# Minibinder against a Geoalkalibacter DUF3024 domain-containing protein

## The starting design and how it sits

The target is a DUF3024 domain-containing protein from Geoalkalibacter; the sequence used may be one domain of it. The binder is a 65-residue helical minibinder. Every structure and every effect on binding described here was computed, by scoring interfaces from a structure prediction model, and none was measured.

Target sequence: MQDTQLDIVRQKIAEHSRLAGCRATRQDAEVHLARGDDLFARLIPTPSAGRWRMEYFHNQERWEIIEFQGTLDACLDYLGEHPHYLFFE

Starting design: MPHARIRELVRTQKRPEMARYRERARILLEAWDKSGGKGEHARVARHRLRRLERKMIRKARRLAQ

Structure prediction before any mutation:
């Protein structure tokens, strides 16, 4: 079973200094991001090809909108530039 | 100074058990400061700072026992 998008996300995470230590898992059409077992963000495809939206996991209770959309690469760069989304607190 | 209590906790709570809390607080305070206290990033940072501050106070009390 091959998941090229998930592989790309995992490689980008491993290469990015601010995302190192995070892990990515596939959940249906979404890619979920965690530090250890704590989910903190998810990447969600939009109807526009190649364009993704994001949500962060607030208080371990609910997903909230991150006001940014773009390619997977741009979304991961955005998360690296805004590390307040990378931790659950 | 906004968020004065958690800034003080970051300066004073030096135990290794507090290190993750200190690092997360620094990240959130930076997001608050860079936003000028307004907008989406400030709102996210404020909510998370308030929760983290309570966690830090509780943890510090437990470590002092």
């Amino acid at each position: 079973m091959q998941d090229t998008q998930l592989d790309i996300v995992r490689q980008k995470i491993a290469e990015h200094s601010r995302l190192a230590g995070c892990r990515a898992t596939r959940q249906d059409a979404e890619v979920h991001l965690a530090r250890g077992d704590d989910l903190f963000a998810r990447l969600i495809p939009t109807p526009s090809a190649g364009r993704w939206r994001m949500e962060y996991f607030h208080n371990q209770e609910r997903w909230e909108i991150i006001e940014f959309q773009g390619t997977l690469d741009a979304c991961l760069d955005y998360l690296g530039e805004h590390p307040h989304y990378l931790f659950f607190e | 100074m906004p968020h004065a209590r958690i800034r003080e906790l970051v300066r004073t709570q030096k135990r290794p058990e507090m290190a993750r809390y200190r690092e997360r607080a620094r990240i959130l305070l930076e997001a608050w400061d860079k936003s000028g206290g307004k907008g989406e990033h400030a709102r996210v940072a404020r909510h998370r700072l308030r929760r983290l501050e309570r966690k830090m106070i509780r943890k510090a009390r437990r470590l002092a026992q």

In the predicted complex, the binder's second and third helices lie against the target. Helix 2 meets the end of the target chain: Ile27 touches target residues Pro83, His84 and Phe87, while Leu28 and Ala31 rest on His84. Arg24 forms a salt bridge with Glu89.

Helix 3 covers more varied ground. Glu40 hydrogen-bonds to Tyr85 and to the backbone of Glu67, although its own negative charge lies close to that of Glu67. His41 hydrogen-bonds to Tyr78 and sits among His82, His84 and Tyr85. Val44 contacts Tyr56, His84 and Tyr85, and His47 contacts His58. Arg48 hydrogen-bonds to the backbone of Phe57, His84 and Phe87, Arg51 hydrogen-bonds to Asn59, and Lys55 pairs with Glu89.

Each trial below is compared with the parent, the best design up to that point.

## Trial 1: H41V

H41V, on helix 3, was strongly disfavored by the calculation, and the parent stayed as it was. His41 had hydrogen-bonded to the target's Tyr78 and touched His82, His84 and Tyr85. With valine, the model gave no pose it could trust, so the new contacts are unknown. A likely reason is that valine's side chain cannot form the hydrogen bond to Tyr78.

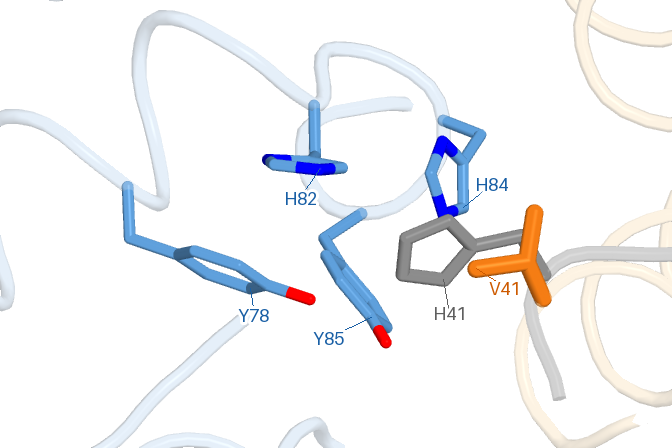
Close-up of H41V with the target's Tyr78, His82, His84 and Tyr85; the old side chain is gray, the new one orange and the target's residues blue. These views use one predicted model apiece and draw its polar contacts as dashes; the text goes by what most predictions agree on, which may be fewer bonds.

## Trial 2: E40Y/R48H

Two helix 3 positions changed together in E40Y/R48H, and the pair was predicted to diminish binding by a wide margin. The parent was kept. Glu40 had held Tyr85 and the backbone of Glu67, while Arg48 had held three backbone positions and touched Glu89. No reliable pose came back for the double variant, so neither edit can be singled out. Losing the longer, positively charged arginine may have contributed.

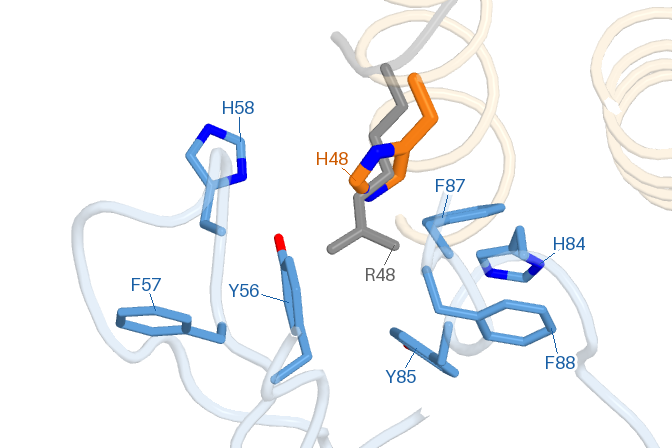
Close-up of R48H with the target's Tyr56, Phe57, His58, His84, Tyr85, Phe87 and Phe88.

## Trial 3: I27M/R48K

I27M on helix 2 and R48K on helix 3 were tried together, and the calculation strongly disfavored them. Neither was carried forward. In the parent, Ile27 filled a nonpolar spot against the target's Pro83, His84 and Phe87, and Arg48 hydrogen-bonded to the backbone nearby. The variant's placement was too uncertain to read contacts from. Both new residues broadly keep the character of the old ones, so simple chemistry does not explain the size of the drop.

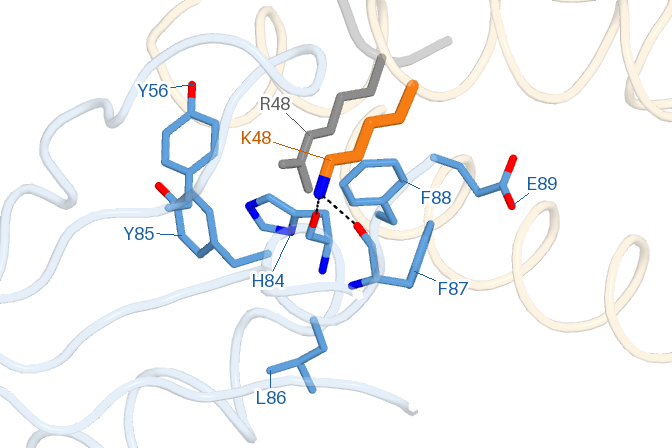
Close-up of R48K with the target's Tyr56, His84, Tyr85, Leu86, Phe87, Phe88 and Glu89.

## Trial 4: R48E

R48E, tested alone, was predicted to diminish binding, and the parent remained in place. The binder shifted on the target. Glu48 kept only a marginal contact with His84, and the arginine's backbone hydrogen bonds were gone. On helix 2, Arg24 lost its salt bridge with Glu89 and bonded to the backbone of Pro83 instead, while Arg20 and Tyr21 moved onto Phe88. The likely problem is charge: a glutamate here brings a second negative group toward the target's Glu89.

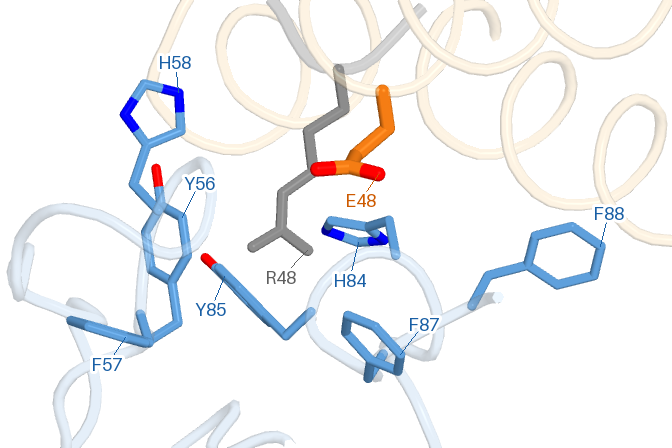
Close-up of R48E with the target's Tyr56, Phe57, His58, His84, Tyr85, Phe87 and Phe88.

## Trial 5: E40Q

E40Q, a single edit on helix 3, was favored by the calculation and became part of the parent. Gln40 kept the hydrogen bonds to Tyr85 and the backbone of Glu67, and added one to the backbone of Ile65 along with contact to Ile66. Elsewhere, His47 gained a hydrogen bond to Asn59, while Ile27 lost its contact with His84. The gain probably reflects the neutral amide, which is similar in size to glutamate but does not set a negative charge beside Glu67.

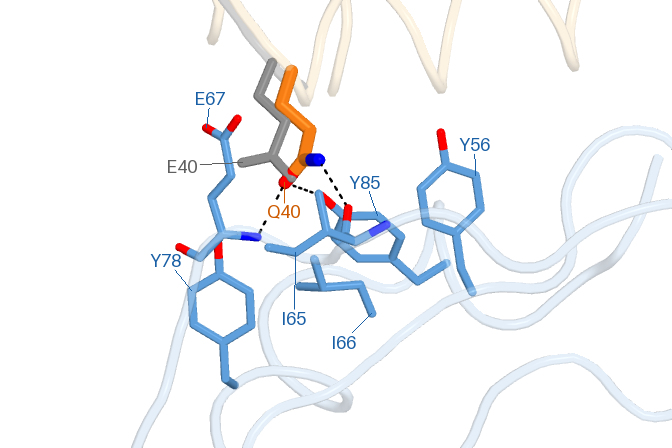
Close-up of E40Q with the target's Tyr56, Ile65, Ile66, Glu67, Tyr78 and Tyr85.

## Trial 6: R24K/H47F

R24K on helix 2 and H47F on helix 3 were introduced together and predicted to boost binding, so both joined the parent. Lys24 preserved the salt bridge with Glu89 and the contact with Phe87. Phe47 still lay against His58 and Asn59, but without histidine's hydrogen bond to Asn59. Arg48 also lost its contact with Glu89. The phenylalanine may repay the lost bond with a larger nonpolar surface, though this trial cannot divide the gain between the two edits.

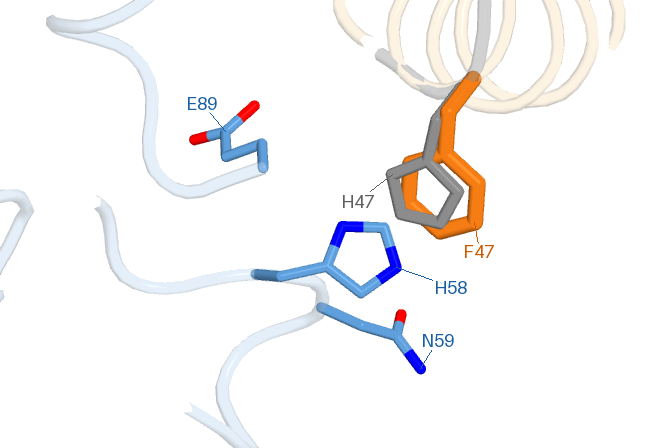
Close-up of H47F with the target's His58, Asn59 and Glu89.

## Trial 7: F47L/R51Q

With F47L/R51Q, both on helix 3, the calculation returned a strongly disfavored result. The parent was unchanged. Leu47 still reached His58 but no longer touched Asn59. Gln51 kept the hydrogen bond to Asn59 that Arg51 had made, and Lys55 lost its salt bridge with Glu89. Leucine lacks an aromatic ring and glutamine lacks a positive charge; either loss could matter, and the trial does not separate them.

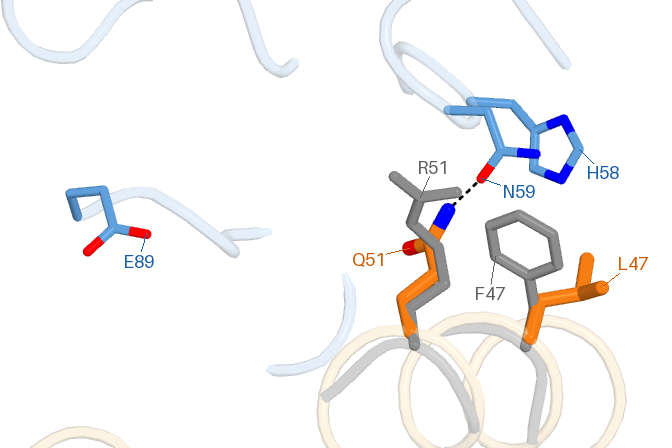
Close-up of F47L and R51Q with the target's His58, Asn59 and Glu89.

## Trial 8: H41S/R48L

H41S/R48L, another helix 3 pair, was predicted to diminish binding severely, and neither edit was kept. Ser41 made only slight contact with His82 and His84, losing Tyr85 and the hydrogen bond to Tyr78. Leu48 gained nonpolar contact with His84 and Phe88 and kept Phe87, but gave up the hydrogen bonds to the backbone of His84 and Phe87. Val44 and Phe47 picked up Phe88, while Lys55 lost Glu89. The added greasy contact apparently did not make up for the lost polar ones.

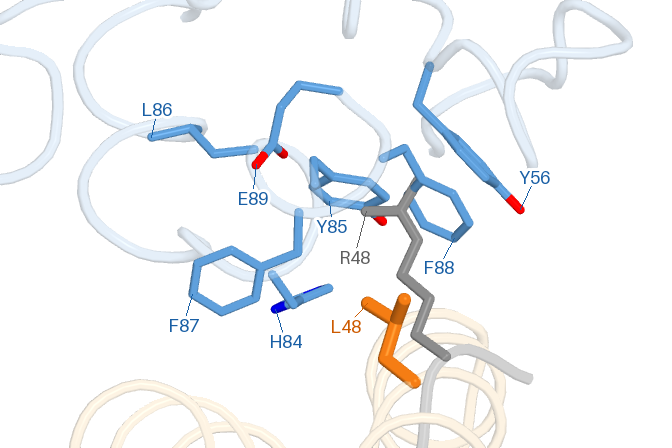
Close-up of R48L with the target's Tyr56, His84, Tyr85, Leu86, Phe87, Phe88 and Glu89.

## Trial 9: A31S

A31S, a one-atom enlargement on helix 2, was strongly disfavored by the calculation, leaving the parent in place. Ala31 had rested against the target's His84. Ser31 kept that contact and even added a hydrogen bond to His84. The contacts therefore do not explain the drop; a cost of burying a polar group is possible, but nothing here shows it.

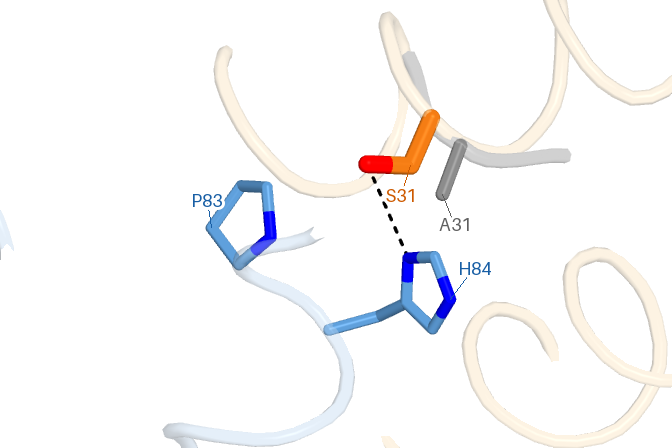
Close-up of A31S with the target's Pro83 and His84.

## Trial 10: Q40E/F47H

Q40E/F47H put the starting residues back at two helix 3 positions, and the pair was predicted to diminish binding. The parent kept Gln40 and Phe47. Glu40 lost the hydrogen bond to the backbone of Ile65 and again placed its charge near Glu67. His47 hydrogen-bonded to both His58 and Asn59, yet this did not rescue the design. Renewed repulsion at Glu67 is a plausible part of the loss, but the two edits were not separated.

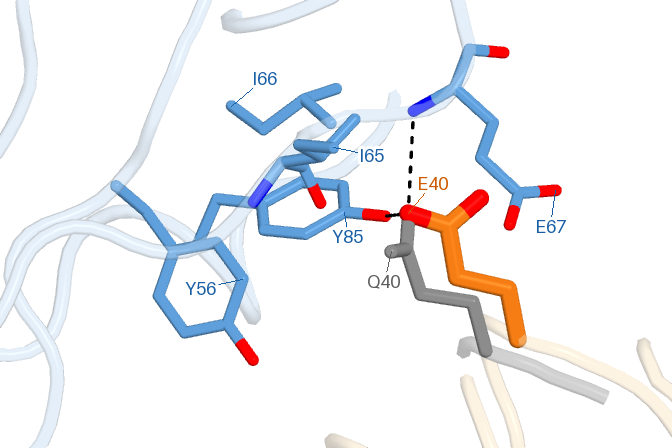
Close-up of Q40E with the target's Tyr56, Ile65, Ile66, Glu67 and Tyr85.

## Trial 11: Q40K/R48M

Q40K/R48M was strongly disfavored by the calculation, and the parent carried on without either edit. Before the change, Gln40 bonded to Tyr85 and the backbone of Ile65 and Glu67, and Arg48 bonded to the backbone of His84 and Phe87. The model could not settle on a pose for the variant. Methionine's side chain cannot replace arginine's hydrogen bonds, which may be one cause; the share due to Lys40 is unknown.

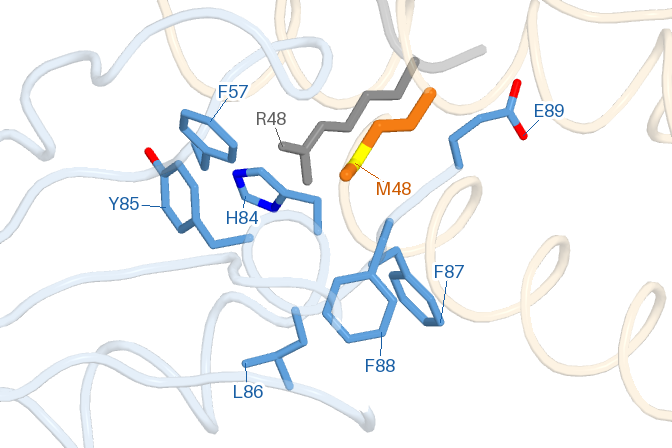
Close-up of R48M with the target's Phe57, His84, Tyr85, Leu86, Phe87, Phe88 and Glu89.

## Trial 12: R48V/R51T

R48V/R51T shortened two arginines on helix 3 and was predicted to diminish binding by a large margin. Both arginines stayed in the parent. Val48 lay against His84, Phe87 and Phe88 but made none of the former backbone hydrogen bonds. Thr51 lost Asn59 and only grazed Glu89. The disturbance spread: Ile27 left Phe87, Ala31 left His84, and His41 lost its bond to Tyr78. Losing two long, positively charged side chains beside Glu89 probably hurt, in shares that cannot be told apart.

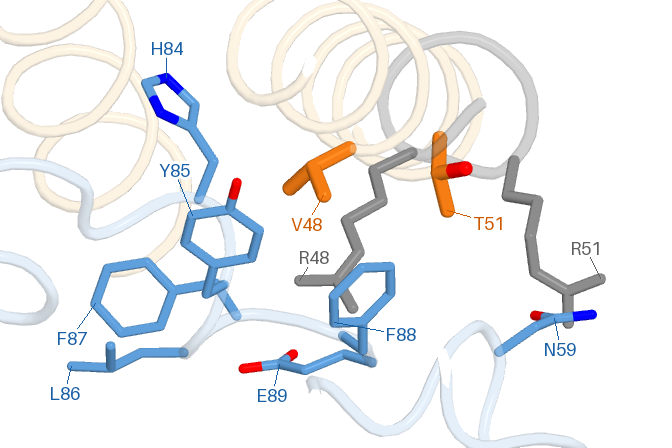
Close-up of R48V and R51T with the target's Asn59, His84, Tyr85, Leu86, Phe87, Phe88 and Glu89.

## Trial 13: I27E/H41K

I27E on helix 2 and H41K on helix 3 each brought in a charged residue, and together they were strongly disfavored by the calculation. The parent was retained. Ile27 had been touching Pro83 and Phe87, and His41 had been bonded to Tyr78 among His82, His84 and Tyr85. No dependable pose emerged. A negative charge is a poor match for the nonpolar surface of Pro83 and Phe87, although the lysine may share the blame.

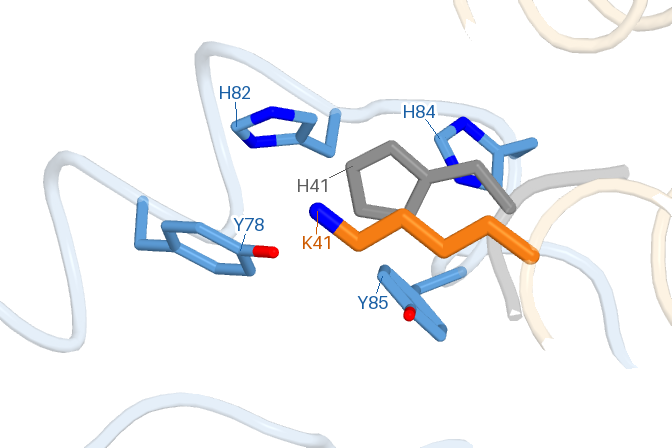
Close-up of H41K, with the variant laid onto the earlier design's pose, and the target's Tyr78, His82, His84 and Tyr85.

## Trial 14: M18F/R48K

M18F on helix 2 and R48K on helix 3 were paired here, and the calculation favored them; both entered the parent. Residue 18 had no steady contact with the target before or after. Lys48 kept the hydrogen bonds to the backbone of His84 and Phe87 and moved its side-chain contact from Phe87 to Glu89. Lys24 also regained Glu89, and Ile27 regained His84. Lysine's positive charge suits Glu89, but the contacts do not show what Phe18 contributed.

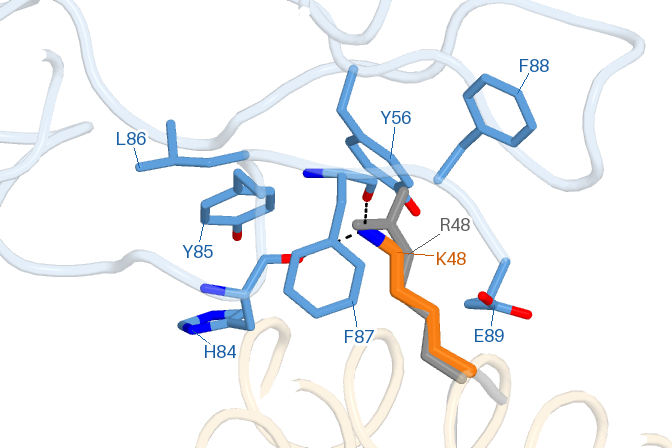
Close-up of R48K with the target's Tyr56, His84, Tyr85, Leu86, Phe87, Phe88 and Glu89.

## Trial 15: F47H

F47H, this time on its own, was predicted to diminish binding, so Phe47 stayed in the parent. His47 touched the same two target residues, His58 and Asn59, and added a hydrogen bond to Asn59. Phenylalanine's larger nonpolar ring seems to be worth more here than that extra bond.

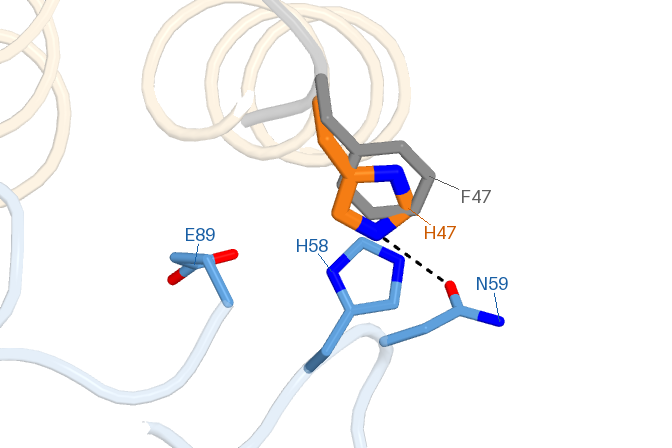
Close-up of F47H with the target's His58, Asn59 and Glu89.

## Trial 16: Q40F

Q40F, a single edit on helix 3, was strongly disfavored by the calculation, and the parent kept Gln40. That glutamine had bonded to Tyr85 and to the backbone of Ile65 and Glu67, while touching Ile66. The phenylalanine variant yielded no trustworthy pose. Its side chain cannot form those hydrogen bonds, which is the likeliest reason for the loss.

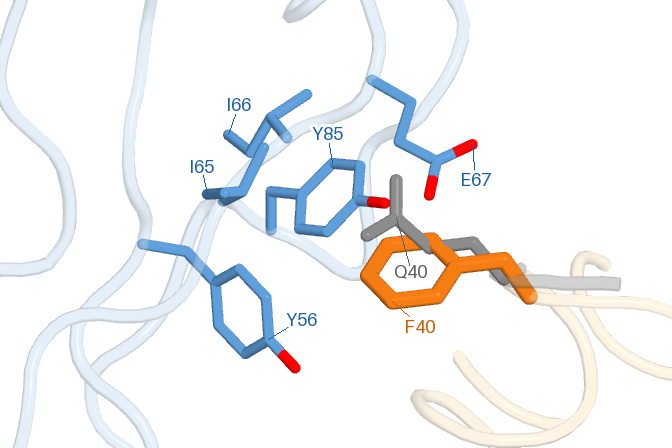
Close-up of Q40F with the target's Tyr56, Ile65, Ile66, Glu67 and Tyr85.

## The final design

The best design was the parent set in trial 14. It carries M18F, R24K, E40Q, H47F and R48K, and is predicted to bind far better than the starting design.

Final design: MPHARIRELVRTQKRPEFARYREKARILLEAWDKSGGKGQHARVARFKLRRLERKMIRKARRLAQ

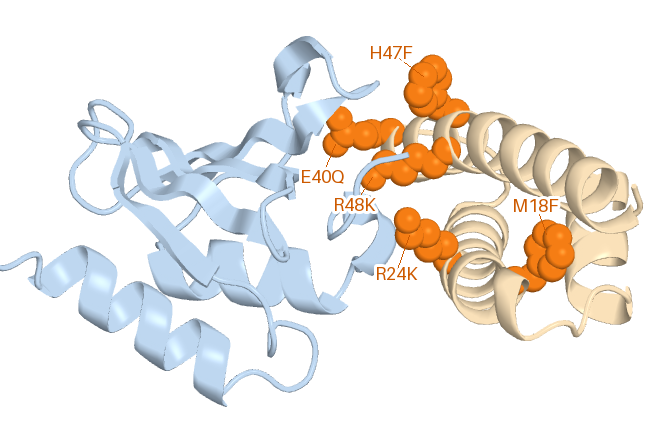
The whole final complex, with the target pale blue, the binder pale orange, and the side chains that differ from the start as orange spheres.

## What this target wants from a binder

The predictions favor a neutral, hydrogen-bonding side chain at binder position 40. Glutamine reached Tyr85 and the backbone of Ile65 and Glu67; glutamate was worse in the direct comparison, and phenylalanine far worse. Position 41 favors histidine, which bonds to Tyr78. Valine alone failed there, while serine and lysine failed only in pairs.

Position 47, against His58 and Asn59, favors phenylalanine over histidine. Leucine also fared badly, but alongside R51Q. Position 48 favors a long, positive side chain near Glu89 that can bond to the backbone of His84 and Phe87. Glutamate was worse by itself, and the uncharged or shorter replacements all failed in company. Lysine failed once with I27M and succeeded once with M18F, so its advantage over arginine is unproven.

On helix 2, the predictions favor keeping a small alanine at position 31 against His84, a nonpolar isoleucine at 27 against Pro83 and Phe87, and a positive residue at 24 to pair with Glu89. The evidence at 27 comes only from paired edits. Arg51 and Lys55 add further contacts around Asn59 and Glu89, and Arg43 pairs with Glu67 in the final model.

What to avoid is negative charge near Glu67 or Glu89, and trading the backbone hydrogen bonds at positions 40 and 48 for greasy contact.